# Designing against the helix-and-strand site of a *Kurthia* acyl-CoA thioester hydrolase

The target was an acyl-CoA thioester hydrolase from *Kurthia*, possibly shown here as a single domain. The site poses a mixed chemical problem: an exposed strand edge runs into a loop with a bulky, positively charged arginine, and beside it lies a helix that offers asparagine, leucine and glutamate close together. A binder must satisfy positive, negative, polar and greasy surface within a small area. No laboratory measurements went into this review; the structures and binding effects in it are all computational predictions.

Target sequence: MLPAYIEDVQTWLADFYYFEDIKVRFCETDLFGHMNNTVPFIYFEQVRTAYMENSGLMAQELEPGVFGVPVMANLHCDYVQQAYYNDVLKVGVKIARIGRSSIDMHYVALKGQEIIFTGTSTVVQMNKNTGKSIAFNNEQLESLTGTVK

Starting binder, a 76-residue minibinder: STEWQSAEPIDDPDDAEILALVKKHKGDDPDDNYRVYLVRYRGNKYLVKERDGSDEWDEVRLVNGRTDEEIRRLAQ

Modelled complex:
């Protein structure tokens, strides 16, 4: 059964272009060799952070005296199949939706061509000092949309 | 076709989805620079005009049913 955020698996998968290979470590499994259910969030963090560094979303001064920081509003994982010690997963991340001060990201973990788990998160740009959200500036939006006009 | 109008139709801009940057306008004075984005809001597509340095959309233009080429022309 597909989660609500996946309308069509083939179309949804085709948009992923950023992946990292992650080998499931022994410390990430239980006694029976199954990956612990919290481990996907660590993998999501790894690929998200690398992706965000390239997208201009890391903590930065947006204008003099104004620091924007990315804050996770939510994290979600749907478990499709078990993963085991020594499995090598291709873990991907993409931007699914761009708001004025937030982005929705989708994740997939693949073993070969098989989906092992999927997930979502929402990241909000926040003012470090006030705790209020800050709209993305023009340079950030240009980077996020990938469109040069 | 629909003309540029005030941003009243988008009463909750934080709920809008930004689809693309369509135009970057560089004026003679930096204070006259603006950008035009294509957004989706509550099932409608709009062009929205935002001055550089502003957190507000000044003007919007409904573009439902338009092709990408038509949208680029309307953004000029």
């Amino acid at each position: 059964m597909l989660p609500a955020y996946i309308e069509d698996v083939q179309t949804w998968l085709a948009d992923f272009y950023y992946f990292e290979d992650i080998k499931v470590r022994f410390c990430e499994t239980d006694l029976f060799g199954h990956m612990n259910n919290t481990v996907p969030f660590i993998y999501f963090e790894q690929v998200r952070t690398a992706y965000m560094e390239n997208s201009g979303l890391m903590a930065q001064e947006l204008e003099p005296g104004v620091f924007g920081v990315p804050v996770m509003a939510n994290l979600h994982c749907d478990y499709v199949q078990q993963a085991y010690y020594n499995d090598v997963l291709k873990v991907g991340v993409k931007i699914a939706r761009i708001g004025r001060s937030s982005i929705d990201m989708h994740y997939v973990a693949l073993k070969g061509q098989e989906i092992i788990f999927t997930g979502t998160s929402t990241v909000v740009q926040m003012n470090k000092n006030t705790g209020k959200s800050i709209a993305f500036n023009n340079e950030q939006l240009e980077s996020l949309t990938g469109t040069v006009k | 076709s629909t003309e540029w109008q005030s941003a009243e139709p988008i009463d909750d801009p934080d709920d809008a989805e930004i689809l693309a940057l369509v135009k970057k306008h560089k004026g003679d004075d930096p204070d006259d620079n603006y950008r035009v984005y294509l957004v989706r809001y509550r099932g409608n597509k709009y062009l929205v005009k935002e001055r550089d340095g502003s957190d507000e959309w000044d003007e919007v233009r409904l573009v439902n049913g338009r092709t990408d080429e038509e949208i680029r022309r309307l953004a000029q």

On the target, the strand is Ala96 to Ile98, the arginine is Arg100, and the helix carries Asn138, Leu141, Glu142 and Thr145. In the starting model, the binder's first strand lay along the target strand, with Ile18 pairing backbone to backbone with Ile98. Binder residues Lys24 and Arg35 formed salt bridges with Glu142, Glu50 formed one with Arg100, and Tyr37 reached Asn138 and Leu141. Each mutant below is compared with the parent, meaning the best design at that point.

## Ile18Leu

Once Ile18Leu was made, the binder was predicted to grip the target more loosely than the parent did, so the parent stayed. Ile18 sits on the binder's first strand, where it paired with target Ile98 and packed against Ile98, Gly99, Arg100 and Leu141. The mutant could not be placed reliably, so there are no new contacts to compare. Leucine is as greasy as isoleucine but branches differently, which suggests that side-chain shape matters here.

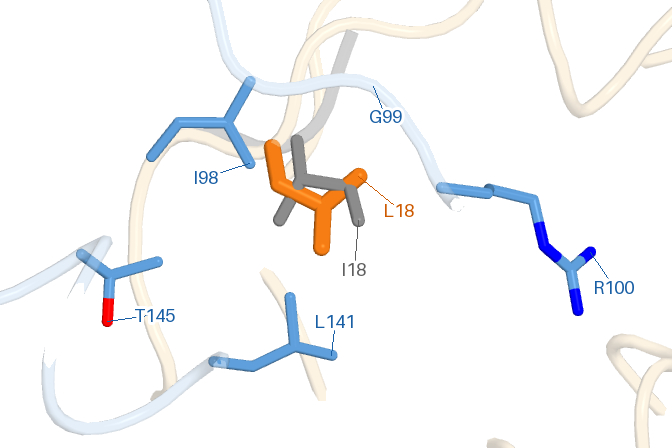
Binder change Ile18Leu near target residues Ile98, Gly99, Arg100, Leu141 and Thr145, with the old side chain in gray, the new one in orange and the target in blue. Each close-up shows one of several predicted models, with close polar atoms joined by dashes; the description keeps to bonds found in a majority of the models.

## Lys23Tyr

The Lys23Tyr mutant was predicted to be an equivalent binder, and it was not carried forward. Position 23 is also on the first strand, but neither the lysine nor the tyrosine held a steady contact with the target. An exchange of charge for an aromatic ring probably mattered little because the side chain was not engaged.

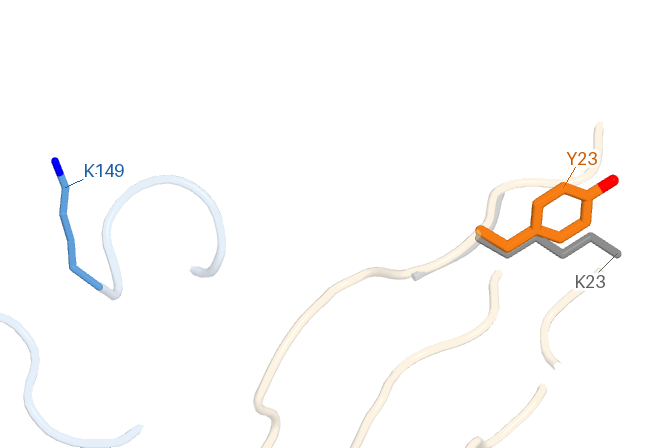
Binder change Lys23Tyr, with target residue Lys149 drawn.

## Arg35Tyr

The Arg35Tyr mutant was predicted to gain affinity for the target by a large margin, and it became the new parent. On the second strand, Arg35 had packed on target Asn138, hydrogen-bonded to that residue's backbone and paired with Glu142. Tyr35 kept only the packing on Asn138. Elsewhere, the binder's Glu50 lost its salt bridge with Arg100, and Asp52 lost its hydrogen bond to Asn138. The contacts therefore do not explain the gain; at most, they hint that an aromatic ring suits this spot better than a long charged chain.

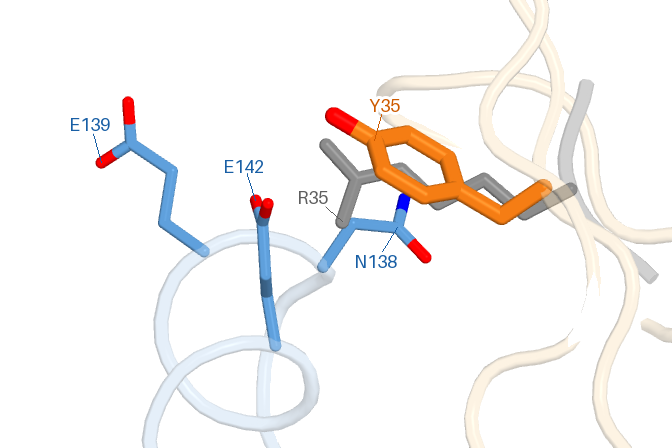
Binder change Arg35Tyr beside target residues Asn138, Glu139 and Glu142.

## Tyr35Gln

With Tyr35Gln in place, the modelled binder held the target more loosely than the parent did, and the change was dropped. Gln35 still packed on target Asn138, and binder Asp52 regained its hydrogen bond to the same residue. What had gone was the aromatic ring, so the loss fits a preference for a broad, flat side chain here, though the listed contacts alone would not have foretold it.

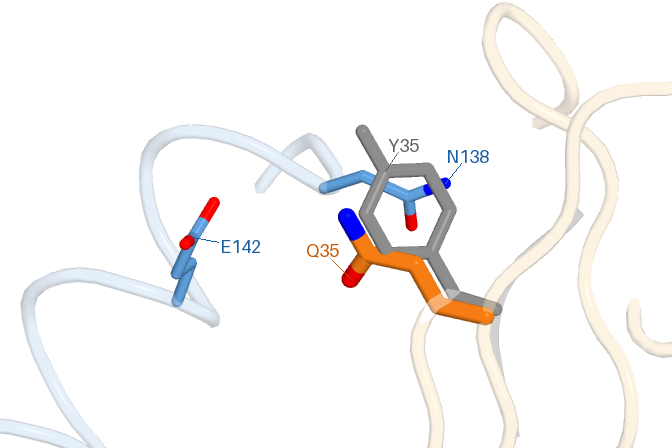
Binder change Tyr35Gln beside target residues Asn138 and Glu142.

## Tyr37Ala

The verdict on Tyr37Ala was an impaired binder, again by prediction, and the parent was kept. Tyr37, on the second strand, had hydrogen-bonded to target Asn138 and packed on Leu141; Ala37 held neither. Neighbors partly compensated: Ile18 packed on Gly99, Tyr35 packed on Leu141, and Glu50 paired with Arg100, while Lys24 lost its packing on Glu142. Alanine is probably too small to replace both the ring and the hydroxyl.

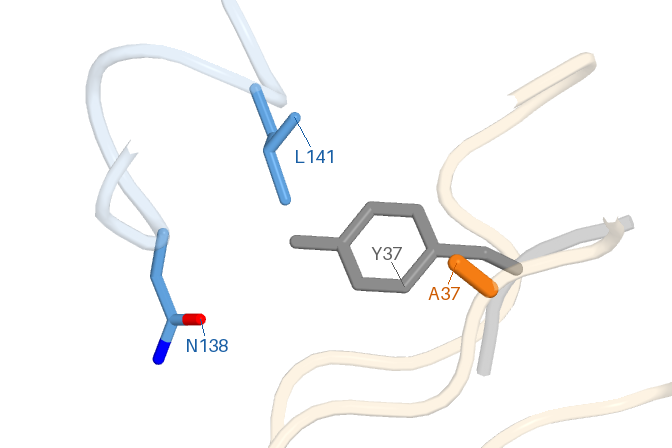
Binder change Tyr37Ala beside target residues Asn138 and Leu141.

## Glu56Asp

The Glu56Asp mutant was predicted to keep the affinity of the parent, which remained in place. Glu56 sits in a loop and made only marginal contact with target Arg100; Asp56 made no steady contact. The charge was unchanged, and there was little interaction for the shorter chain to lose.

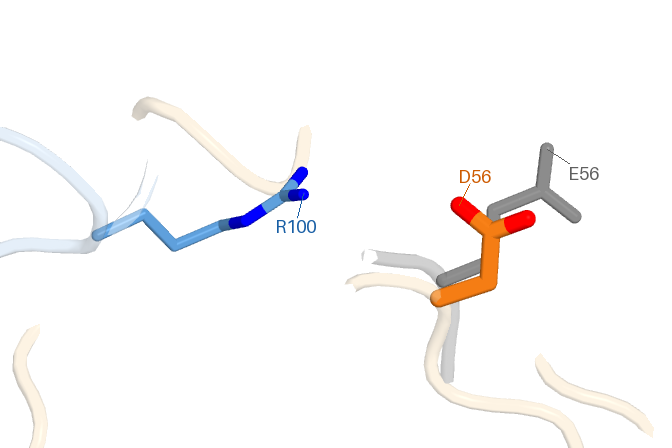
Binder change Glu56Asp near target residue Arg100.

## Ala16Glu

Once Ala16Glu was made, the binder was expected to grip the target more tightly than the parent did, and this mutant became the new parent. Ala16, at the start of the first strand, had only grazed the target's strand and the loop after it. Glu16 packed on Arg100 and formed a salt bridge with it, while its backbone hydrogen-bonded to Arg97. Glu50 also paired with Arg100, and the backbones of Asp14 and Gly53 gained hydrogen bonds to Arg97 and Asn138. In exchange, Asp55 lost a backbone hydrogen bond to Arg100 and Trp57 lost its packing there. The likeliest reason for the gain is the new negative charge facing the arginine.

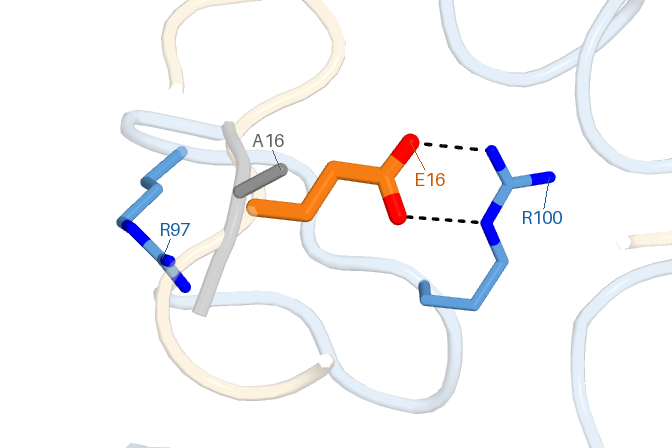
Binder change Ala16Glu beside target residues Arg97 and Arg100.

## Glu50Lys

Glu50Lys was computed to be an improved binder, and it became the new parent. Glu50, on the third strand, had paired with target Arg100. Lys50 gave up that salt bridge but packed on Asn137, Asn138 and Leu141, with a backbone hydrogen bond to Asn138. Pro13 now packed on Arg100, and Tyr35 both packed on and hydrogen-bonded to Glu142. Against this, Ile18 lost its packing on Arg100, Gly53 its backbone hydrogen bond to Asn138, and Asp55 its packing on Ala135. The long lysine chain may have been worth more along the helix than a second acid near Arg100.

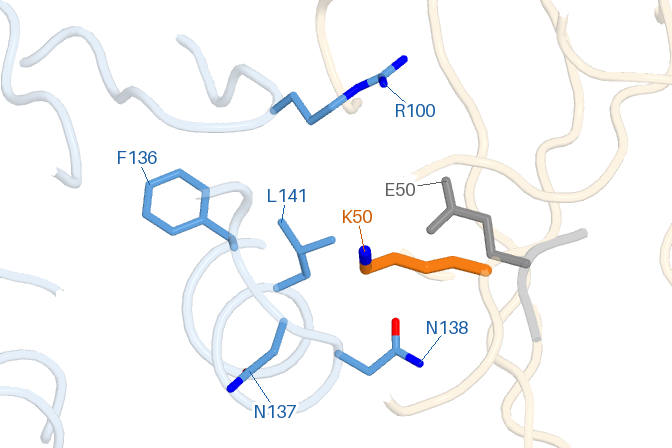
Binder change Glu50Lys beside target residues Arg100, Phe136, Asn137, Asn138 and Leu141.

## Tyr37Leu

The Tyr37Leu mutant was predicted to lose affinity for the target, and heavily, so the parent stayed. Leu37 still packed on target Leu141, but the hydrogen bond to Asn138 was gone. Binder Lys50 also lost its packing on Asn137 and Asn138 and its backbone hydrogen bond to Asn138. Leucine is greasy and fairly large but has no hydroxyl, which suggests that bulk alone does not meet the need at this position.

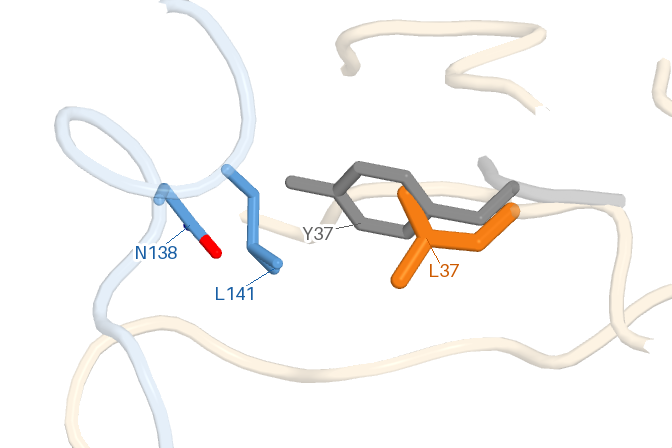
Binder change Tyr37Leu beside target residues Asn138 and Leu141.

## Leu21Ala

With Leu21Ala, the binder was predicted to hold the target far more loosely than the parent did, and the change was not kept. Leu21, on the first strand, had packed on target Glu142; Ala21 touched Thr145 instead. Lys24 lost its packing on Glu142, and Lys50 lost its packing on Asn137 and Asn138. New contacts from Tyr37 to Asn138 and from Asp55 to Arg100 did not make up for this. The smaller side chain probably left the helix poorly covered.

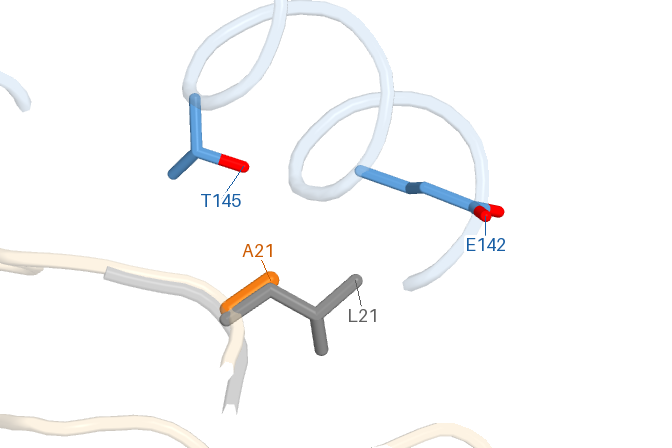
Binder change Leu21Ala beside target residues Glu142 and Thr145.

## Glu16Asp

Glu16Asp came out as an equivalent binder in the predictions, and the parent was retained. Asp16 kept the salt bridge with target Arg100 and the backbone hydrogen bond to Arg97, losing only the packing on Arg100. The preserved negative charge probably accounts for the small effect.

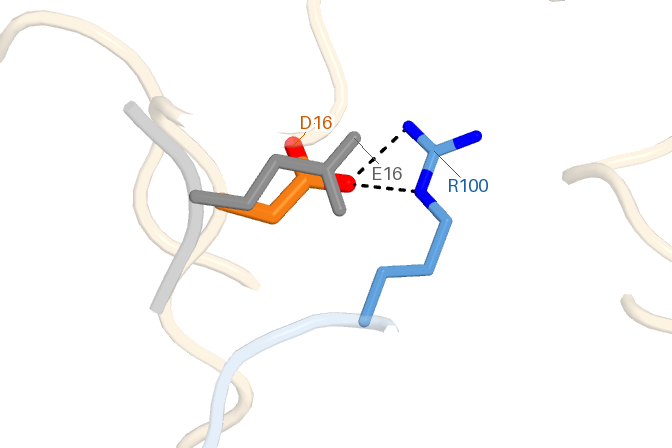
Binder change Glu16Asp beside target residue Arg100.

## Ile18Val

The Ile18Val mutant was predicted to lose affinity for the target, and the parent stayed. Val18 kept the backbone pairing with target Ile98 and the packing on it, but no longer reached Leu141. Tyr35 lost its contacts with Glu142, and Lys50 lost its packing on Asn137 and came close to the like-charged Arg100. Arg51 gained a backbone hydrogen bond to Asn138, and Asp55 packed on Ala135. Valine is one carbon shorter, which may explain the lost reach to the helix.

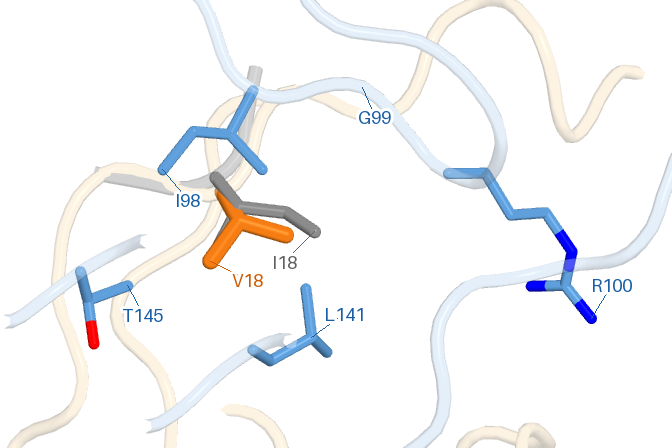
Binder change Ile18Val near target residues Ile98, Gly99, Arg100, Leu141 and Thr145.

## Lys50Pro

Once Lys50Pro was made, the binder was predicted to grip the target far more loosely than the parent did, so it was set aside. Lys50 had packed on target Asn137, Asn138 and Leu141 and hydrogen-bonded to Asn138 through its backbone. The mutant had no dependable predicted placement, so the fate of these contacts is unknown. Proline is short, rigid and uncharged, a poor stand-in for a long, flexible lysine.

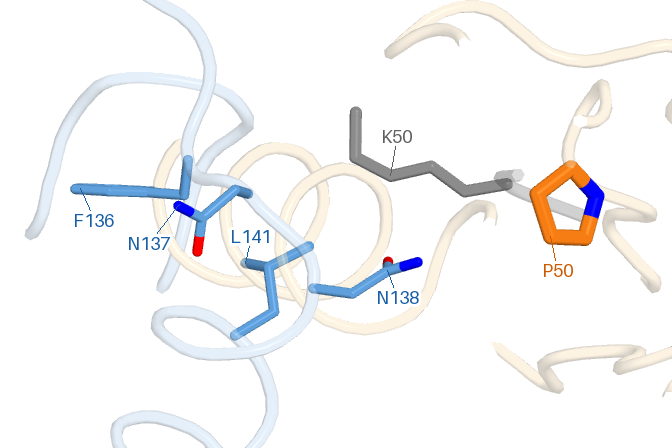
Binder change Lys50Pro, laid onto the earlier design's pose, with target residues Phe136, Asn137, Asn138 and Leu141.

## Glu16Lys

Glu16Lys was predicted to be a badly impaired binder, and the parent was kept. The backbone hydrogen bond to target Arg97 survived, but the salt bridge with Arg100 gave way to two positive charges close together. Binder Trp57 lost its packing on Arg100, and Lys50 lost its packing on Asn137. Charge repulsion is the most direct explanation.

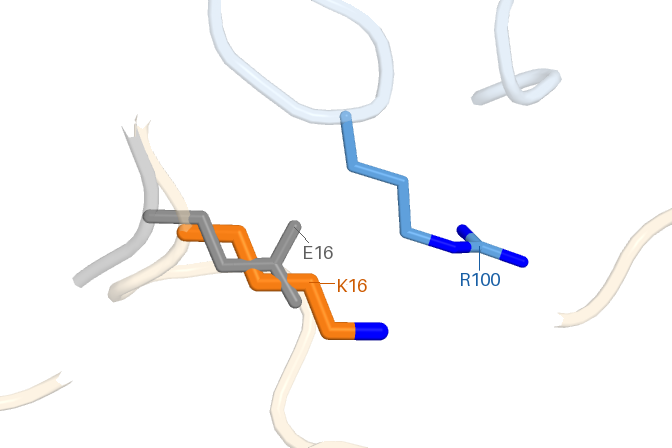
Binder change Glu16Lys beside target residue Arg100.

## Leu21His

The Leu21His mutant was predicted to lose a great deal of affinity for the target, and it was not carried forward. His21 packed on target Glu142 and Thr145, so local contact was not lacking. Elsewhere, Glu16 lost its salt bridge with Arg100, Ile18 its packing on Leu141, and Lys24 its packing on Glu142, while Asp55 gained contacts with Arg100 and Ala135. Histidine is more polar than leucine, which may suit this spot poorly.

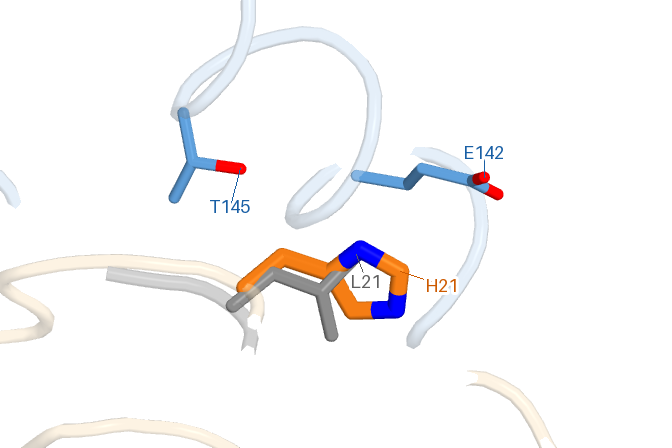
Binder change Leu21His beside target residues Glu142 and Thr145.

## Pro13Ile

With Pro13Ile, the binder was expected to grip the target far more loosely than the parent did, and the change was dropped. Pro13 lies in the loop before the first strand and had packed on target Arg100. The mutant's position on the target could not be predicted with confidence, so the contacts offer no explanation. Losing proline's rigidity is one possible cause.

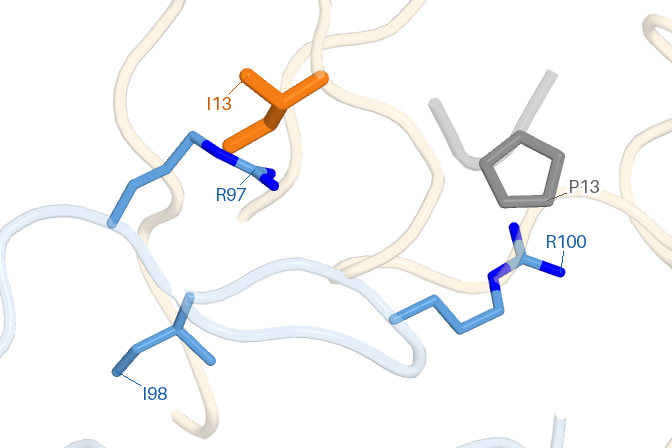
Binder change Pro13Ile, laid onto the earlier design's pose, with target residues Arg97, Ile98 and Arg100.

## Lys24Glu

The prediction for Lys24Glu was a severely impaired binder, and the parent remained. Lys24, on the first strand, had packed on target Glu142 and formed a salt bridge with it; Glu24 instead set two negative charges near each other. Tyr35 lost its packing and hydrogen bond to Glu142, and Lys50 its packing on Asn137, while Asp55 gained packing on Ala135. The reversed charge is the likely cause.

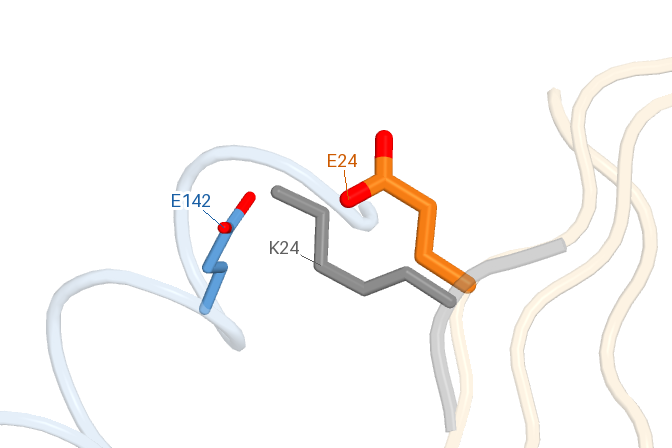
Binder change Lys24Glu beside target residue Glu142.

## Trp57Tyr

The Trp57Tyr mutant was predicted to keep the affinity of the parent, which was left unchanged. Trp57, in a loop near the binder's end, had packed on target Arg100 and Leu141. Tyr57 gave up Leu141 but kept its packing on Arg100 and added a hydrogen bond to it. Lys50 exchanged its packing on Asn137 for a hydrogen bond to the backbone of Phe136, and Asp55 packed on Ala135. Either aromatic ring seems able to cover the arginine.

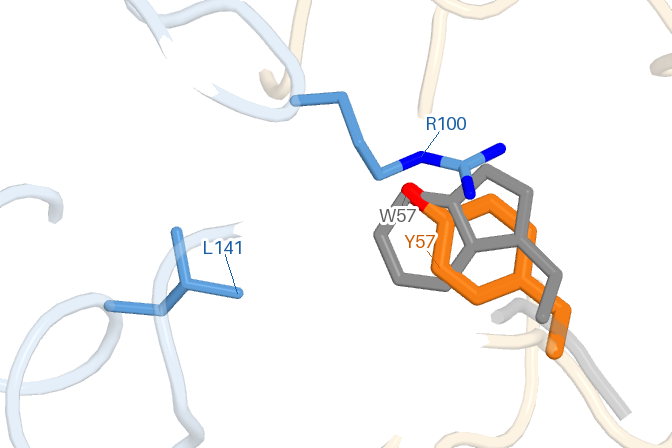
Binder change Trp57Tyr beside target residues Arg100 and Leu141.

## The final design

The best design combined Arg35Tyr, Ala16Glu and Glu50Lys, and was predicted to bind far more strongly than the starting binder.

Final sequence: STEWQSAEPIDDPDDEEILALVKKHKGDDPDDNYYVYLVRYRGNKYLVKKRDGSDEWDEVRLVNGRTDEEIRRLAQ

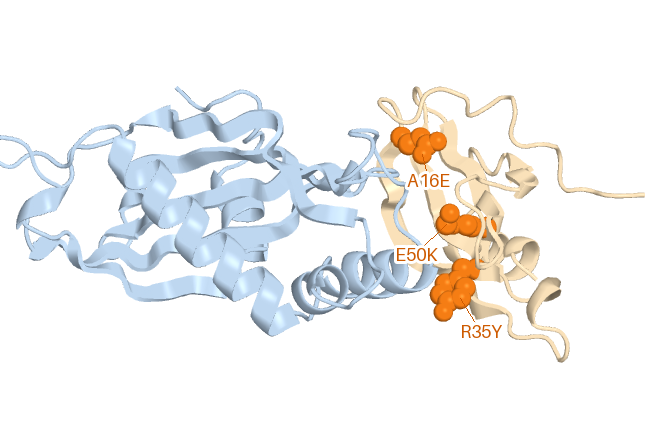
The whole final complex, with the target in pale blue, the binder in pale orange and the side chains that differ from the start as orange spheres.

## What this target wants from a binder

The predictions favor a binder whose charges mirror those of the target. Near target Arg100, position 16 should carry an acid: glutamate and aspartate scored alike, while lysine was strongly disfavored. Near target Glu142, position 24 should stay positive, since glutamate there was costly.

Between these charges, the interface depends on well-fitted greasy and aromatic side chains. Position 18 favored isoleucine over both leucine and valine. Position 21 favored leucine; small alanine and polar histidine both did badly. Position 37 favored tyrosine, which offers both a ring for Leu141 and a hydroxyl for Asn138; neither alanine nor leucine replaced it. Position 35 also favored tyrosine, over arginine and glutamine, though the contacts explain this poorly. At position 57, tryptophan and tyrosine were interchangeable.

Position 50 favored lysine over glutamate, and proline should be avoided there. Position 13 is best left as proline, although isoleucine was the only alternative tried and its failure is unexplained. Positions 23 and 56 tolerated the changes made and appear to contribute little, which makes them reasonable places to adjust other properties of the binder.